# Changing a minibinder against a DUF1273 family protein

The target is a DUF1273 family protein: MLVSKTRSFDTSGVAMSTEEDARSPNTVVLFSGHMIDAPDRNIPRFPPDKAPAAAAAIADALAKIGVAKGDIAICGGACGGDLLFAEAGLAQGMRLEIYIPFDEPQFLTNSVDFAGGDWHERYLAAKSQATVYVMPEEQGPLPAVENAYERNNQWMLERAARFGDEKVAFVCLWDGEGGDGPGGTKHLMDEARRKSTRIYWLDTRQLRG

The starting binder: SANMFAYPKKDGSIILKLEDDKEWVEIVIDKELVEKLRKSDNFPGMFLKAAIKALKMHGDPELDDFIKNAEEKLKTEQ

Here is the predicted structure of the unmutated complex.
């Protein structure tokens, strides 16, 4: 879809007052978790038929946290865990922030569309309800896809941390294996434990479905 | 409806891209304003407010519909 550029503007002379701020959240929920397995994956980690059970587990975790309208949900936009979490958070009236490690066309290819099904449409629906943060192009090309996800996860963690540890809860959809690379869900869980952040681990090996 | 993308830059500024089906605008939020607004618990909404103010200060009638769409998005962010 072609979008024509109209103008570029700056904020010279703009005055801002903190009275115009929206309500502060009581809770900020950071999410990390598995994507849906690629169709050709030999050893399943998150097969598509587990998605409804994962969605239910995520909704239960949000209920246990006690999220409310105006609380903040922070996640990536990948098929599987991220979008299931985004949908659950939006259902609770949370303000959704999506962080992606590539500009959108590459992100869709690498992180959404490979899984087929309705994930593309679910990404578009979540995007329309969110602010999407894109990794700055000035950092140069990413050397590998795995490194891009690590940088993105660290970026989300840094954003969540600015609210203070007492407001942050971490929800993860993860099979407990450390082997999918640094900065993945294991790394985020280790950082959350160090900070005494509330942690809700949803073990994909124990989902019914 | 309008989509909102934020592109943080190495120099500390943010490019806020607002787009619809036919067109888009970029608003460069300078470093000093970014630092002020990032202190807000709802800094995405504050960035959008700053962008709307910048567009209104420019005063171009061709932006009126775009400003209206951005203001509607701001209501959903609150």
């Amino acid at each position: 879809m072609l979008v024509s550029k109209t103008r570029s503007f700056d904020t010279s002379g703009v005055a801002m007052s903190t009275e115009e701020d929206a309500r502060s959240p009581n809770t900020v929920v950071l999410f990390s978790g598995h994507m849906i397995d690629a169709p050709d994956r030999n050893i399943p980690r998150f097969p598509p038929d587990k998605a409804p059970a994962a969605a239910a587990a995520i909704a239960d975790a949000l209920a246990k946290i006690g999220v409310a309208k105006g609380d903040i949900a922070i996640c990536g936009g990948a098929c599987g865990g991220d979008l299931l979490f985004a949908e659950a958070g939006l259902a609770q009236g949370m303000r959704l922030e999506i962080y992606i490690p590539f500009d959108e066309p590459q992100f869709l290819t690498n992180s959404v569309d490979f899984a087929g099904g309705d994930w593309h449409e679910r990404y578009l629906a979540a995007k329309s309800q969110a602010t999407v943060y894109v990794m700055p192009e000035e950092q140069g090309p990413l050397p590998a896809v795995e490194n891009a996800y690590e940088r993105n996860n660290q970026w989300m963690l840094e954003r969540a941390a600015r609210f203070g540890d007492e407001k942050v809860a971490f929800v993860c959809l993860w099979d407990g294996e450390g082997g999918d690379g640094p900065g993945g869900t294991k790394h985020l869980m280790d950082e959350a434990r160090r900070k005494s952040t509330r942690i809700y681990w949803l073990d994909t090996r124990q989902l019914r479905g | 409806s309008a989509n909102m993308f934020a592109y943080p830059k190495k120099d500390g500024s943010i490019i806020l891209k607002l787009e619809d089906d036919k067109e888009w605008v970029e608003i460069v939020i300078d470093k000093e304003l970014v630092e002020k607004l990032r202190k807000s618990d709802n800094f995405p909404g504050m960035f959008l407010k700053a962008a709307i103010k910048a567009l209104k200060m420019h005063g171009d009638p061709e932006l009126d519909d775009f400003i209206k769409n951005a203001e509607e998005k701001l209501k959903t962010e609150q």

None of these binders has been made or tested, so all structures and binding effects are computed predictions.

## Round 1

Would binder changes K36->Y + Q78->R disrupt binding to the target?

Prediction: No, binding looks undisturbed. Binder K36 hydrogen-bonds to the backbone of target M16, whereas Y36 rests against target M16 and T18, apparently an even trade. Neither residue at 78 makes steady contact. The starting design remains the current lead.

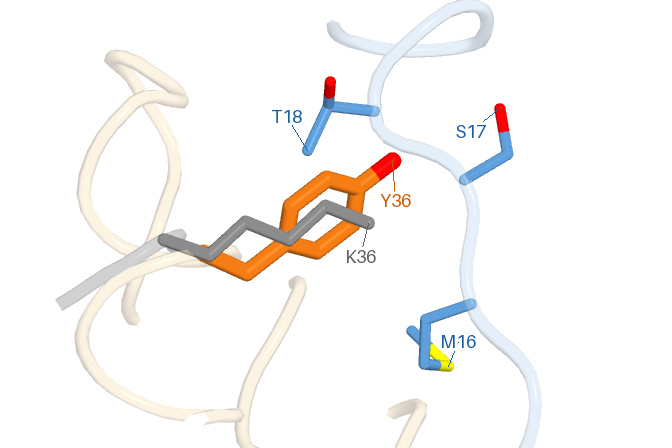
K36->Y beside target M16, S17 and T18, with the old side chain gray, the new one orange and target residues blue. Throughout, dashed lines are the polar contacts of just the one model drawn; the text follows the consensus of the predictions, so the two can differ.

## Round 2

If we swap in K36->F, does the binder hold the target any differently?

Prediction: Not really. The ring lies against target M16, S17 and T18, and this packing may again offset the lost hydrogen bond. The current lead keeps K36.

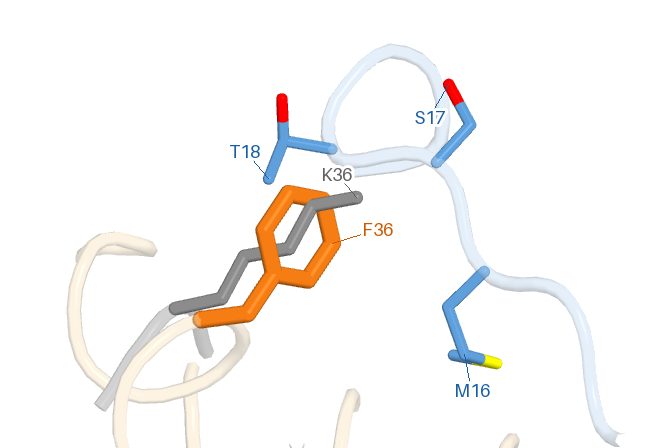
K36->F beside target M16, S17 and T18.

## Round 3

Should we expect K10->R to boost binding?

Prediction: No, expect no change. The backbone of K10, in a binder loop, hydrogen-bonds to target E138. Arginine preserves the charge but only grazes that glutamate, and it is not adopted.

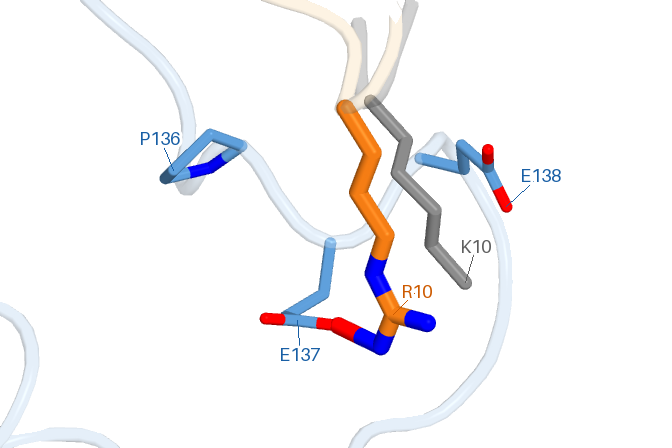
K10->R near target P136, E137 and E138.

## Round 4

K10->R + K49->R: keep or toss, binding-wise?

Prediction: Either, as binding is about the same. Binder R10 leans on target E138. In the binder's second helix, K49 contacts target M16 and E20, while R49 only brushes M16. The current lead stands.

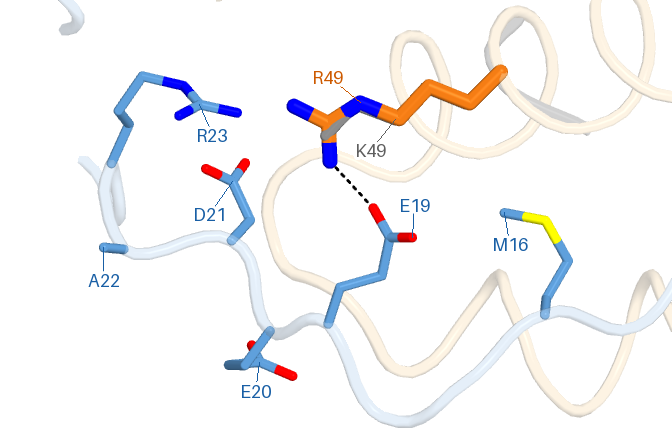
K49->R near target M16, E20 and D21.

## Round 5

Hypothetically, would E77->L make binding worse or better?

Prediction: Better. E77, late in the binder's third helix, skims target R95, A130 and T131, and leucine likewise only skims R95 and T131. Elsewhere, binder I27 gains contact with target F9, while binder M46 leaves target D21. These contacts do not clearly explain the gain. L77 enters the current lead.

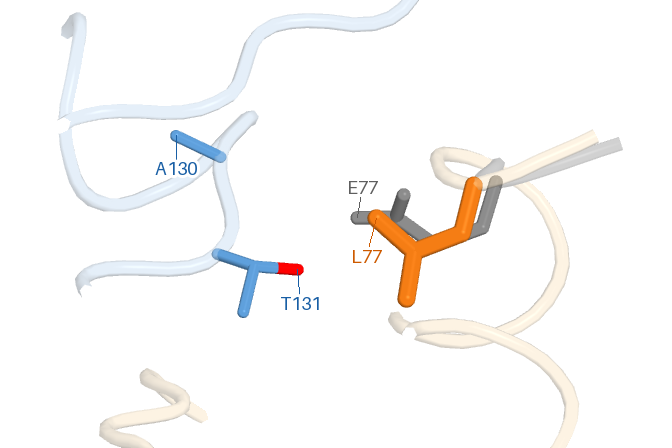
E77->L beside target A130 and T131.

## Round 6

Which label fits F5->V: beneficial, detrimental or neutral?

Prediction: Beneficial, by a wide margin. F5, on the binder's first strand, presses against target E104, K127 and V132. Valine touches only V132, and binder E19 loses its salt bridge to target K127.

The ring may crowd the charged residues, whereas compact, strand-favoring valine may let this strand settle against its partner in the target. V5 joins the current lead.

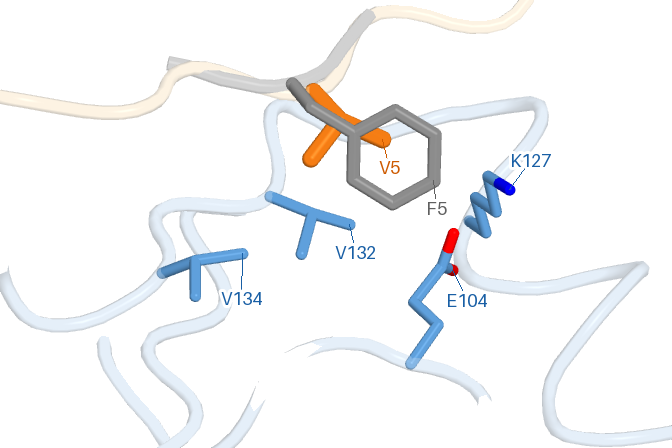
F5->V among target E104, K127, V132 and V134.

## Round 7

Would I27->R disrupt binding to the target?

Prediction: Yes, severely. I27, on the binder's third strand, sits against target F9. The variant cannot be placed reliably, so its contacts are unknown, but burying a charge beside that nonpolar ring is plausibly costly. I27 stays.

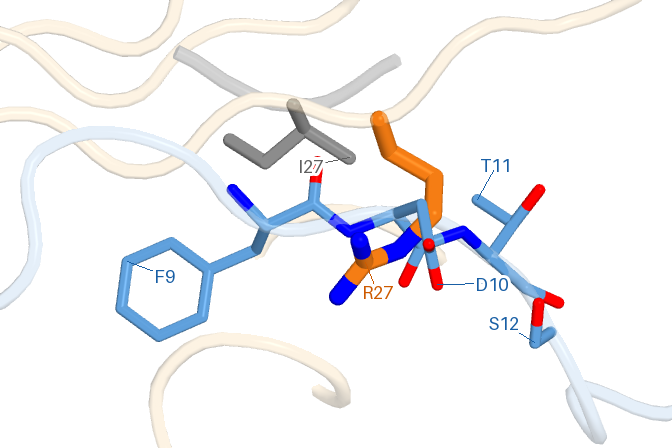
I27->R laid onto the earlier design's pose, near target F9, D10, T11 and S12.

## Round 8

If we swap in K73->R, does the binder's hold change?

Prediction: Not really. K73, in the binder's third helix, hydrogen-bonds to the backbone of target K127, S128 and A130. Arginine, also a donor, retains the bonds to S128 and A130, which may suffice. The current lead keeps lysine.

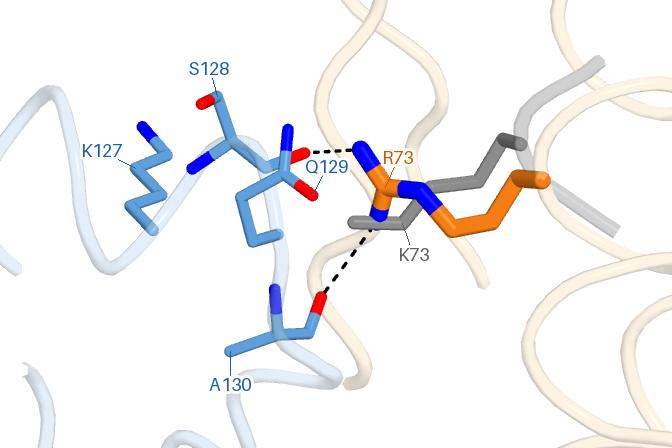
K73->R beside target K127, S128, Q129 and A130.

## Round 9

Should we expect L37->Y + E62->Y to boost binding?

Prediction: No, expect a decline. Position 37, in the binder's first helix, contacts target M16 either way, while position 62 loses target V3. Binder F43 and P44 also lose their packing against target Y133. The bulkier Y37 might displace nearby parts of the binder, but neither change is isolated. Both are dropped.

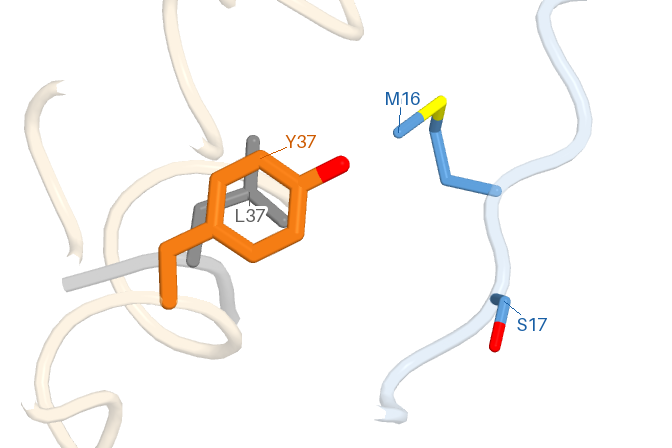
L37->Y beside target M16 and S17.

## Round 10

E62->I: keep or toss?

Prediction: Either, since binding is essentially unaffected. This position in the binder's third helix exchanges contact with target V3 for a glancing touch on target R7. The V3 contact seems dispensable, which casts suspicion on Y37 in round 9. E62 stays.

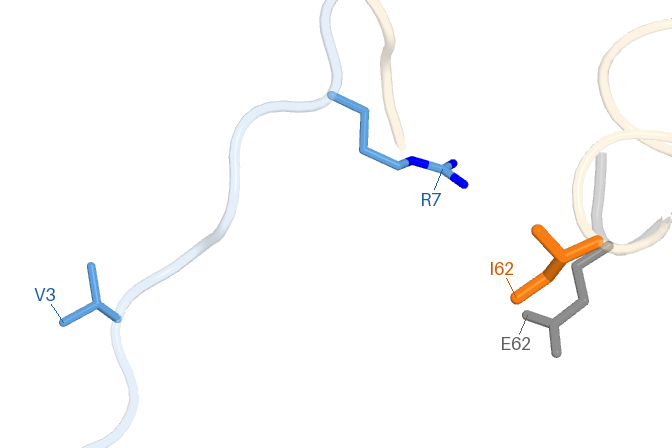
E62->I near target V3 and R7.

## Round 11

Would K10->R make the current lead bind worse or better?

Prediction: Neither. Binder K10 now touches target E138 and hydrogen-bonds to its backbone. Arginine forms a salt bridge with E138 and reaches target Q139, but competition from water may limit the benefit. K10 stays.

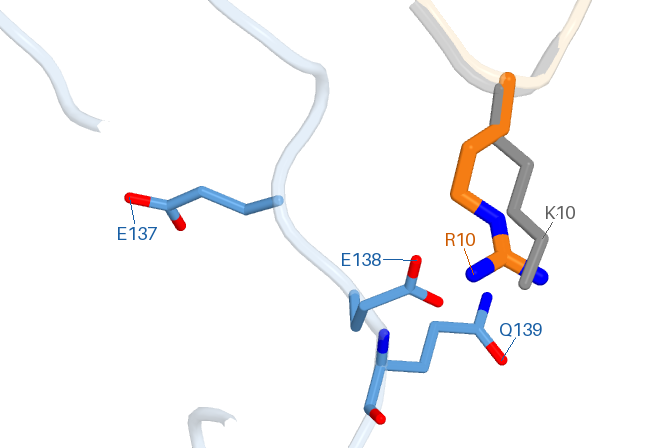
K10->R beside target E137, E138 and Q139.

## Round 12

Is E62->L + Q78->N beneficial, detrimental or neutral?

Prediction: Neutral. Binder L62 loses target V3 and finds no steady partner. The binder's last residue shifts from grazing target D21 and R95 to grazing A22 and R95. Both positions look peripheral, and neither change is kept.

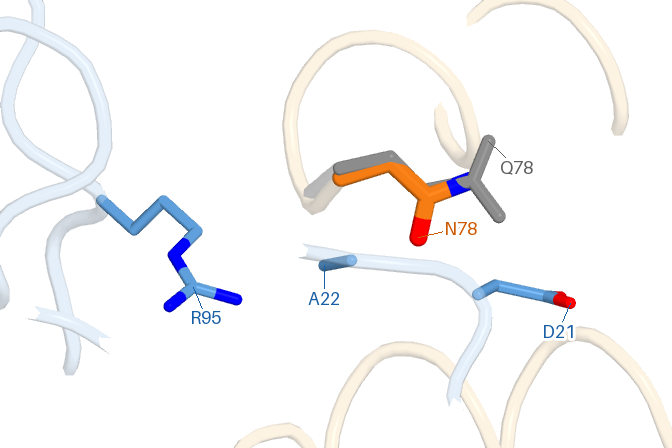
Q78->N near target D21, A22 and R95.

## Round 13

Would V5->F + I27->L disrupt binding?

Prediction: Yes, badly. Binder F5 again reaches beyond target V132 to E104 and K127. Binder L27 preserves contact with target F9, though binder I29 and D30 lose target T11. Round 6 makes the restored ring the likely cause, but leucine may contribute. The current lead is unchanged.

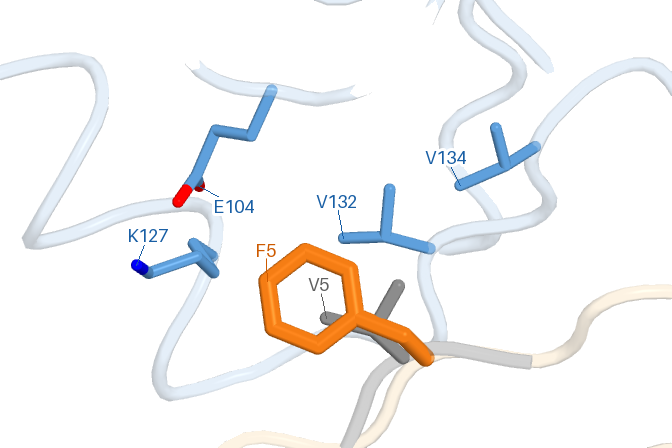
V5->F among target E104, K127, V132 and V134.

## Round 14

If we swap in W24->K + F47->L, does the binder hold on any differently?

Prediction: Yes, it holds on better. W24, on the binder's third strand, only brushes target K5 and R7. K24 lies against target T6 and pairs backbone to backbone with target R7, while binder E26 also gains contact with T6. Position 47, in the binder's second helix, scarcely reaches target Y133 either way.

Extended strand pairing is a plausible reason, although neither change is tried alone. Both enter the current lead.

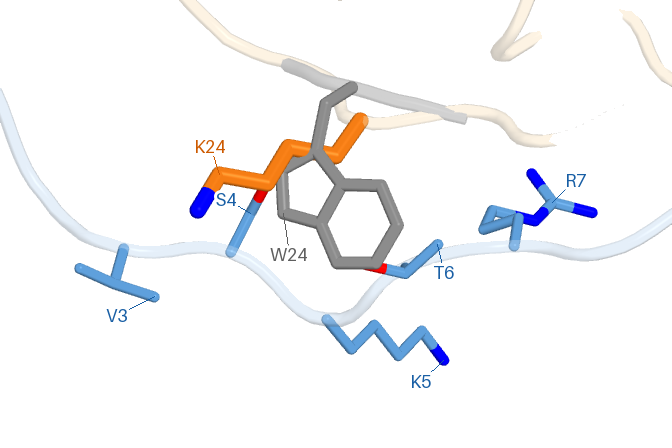
W24->K alongside target K5, T6 and R7.

## Round 15

Should we expect E26->V to boost binding?

Prediction: No, expect no change. Side-chain contact moves from target T6 to S8, while the backbone hydrogen bonds to target R7 and F9 persist. The backbone probably matters most here. E26 stays.

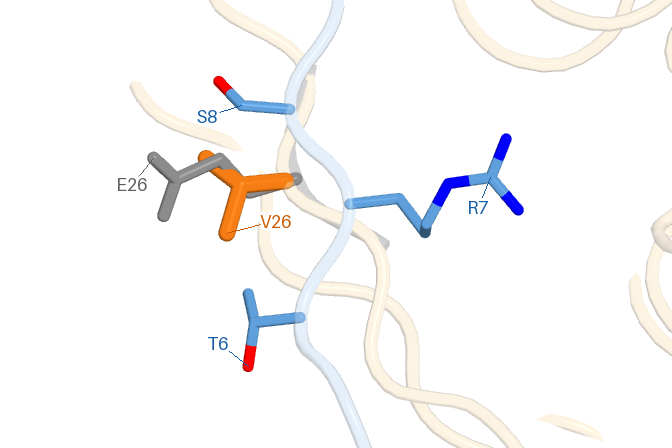
E26->V alongside target T6, R7 and S8.

## Round 16

V5->R: keep or toss?

Prediction: Toss, because binding worsens. Arginine retains contact with target V132 and adds salt bridges to target D103 and E104, but presses against the positively charged target K127. Crowding, as suspected for phenylalanine, and repulsion may outweigh the bridges. V5 stays.

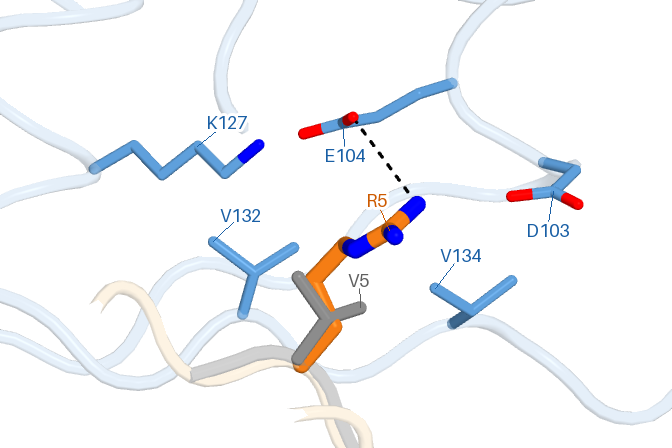
V5->R among target D103, E104, K127 and V132.

## Round 17

Hypothetically, would K24->Q + L63->E make binding worse or better?

Prediction: Neither. Binder Q24 gives up packing against target T6 but pairs with the backbone of target K5 as well as R7. In the binder's third helix, L63 contacts target R7 and F9, whereas E63 has no steady partner. Gains and losses may cancel, and the current lead stands.

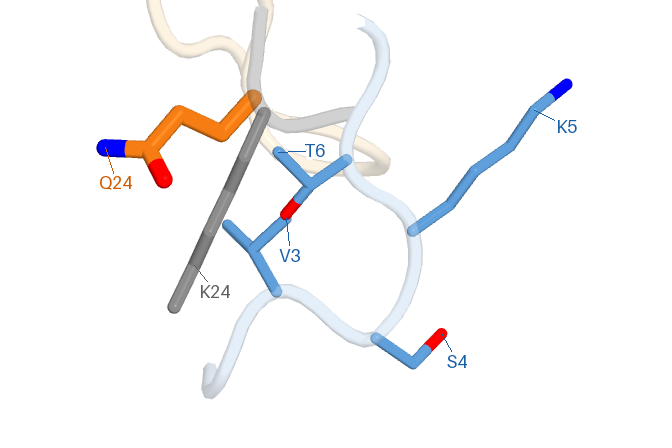
K24->Q alongside target S4, K5 and T6.

## The resulting design

The best design carries F5->V + W24->K + F47->L + E77->L. It is predicted to bind far better than the start, with a confidently modelled interface.

Its sequence: SANMVAYPKKDGSIILKLEDDKEKVEIVIDKELVEKLRKSDNFPGMLLKAAIKALKMHGDPELDDFIKNAEEKLKTLQ

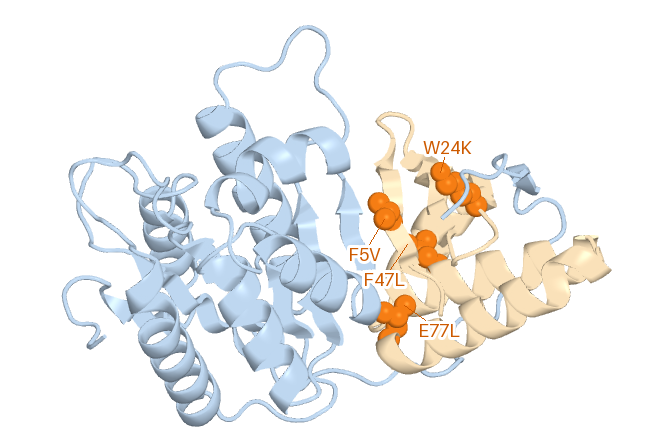
The whole final complex, with the target pale blue, the binder pale orange and side chains that differ from the start as orange spheres.

## What this target wants from a binder

The predictions favor backbone pairing along two target strands. Binder M4 and A6 pair with the stretch from target V132 to V134, and binder positions 24, 26 and 28 with the stretch from target R7 to T11. Position 5 does best with compact valine. Lysine or glutamine appears acceptable at 24, as does glutamate or valine at 26.

Around these strands, the modelled interface relies on nonpolar side chains: binder V25 and L55 against target F9, and binder L33, L37 and A50 against target M16. The predictions also favor keeping isoleucine at binder position 27, and accept either lysine or arginine as the hydrogen-bond donor at 73. Binder positions 10, 36, 62 and 78 tolerate variation with no predicted gain.

The predictions argue against bulky residues at binder position 5, arginine at 27 and, less certainly, tyrosine at 37. They appear to reward a side chain that fits over one that merely adds contacts or salt bridges.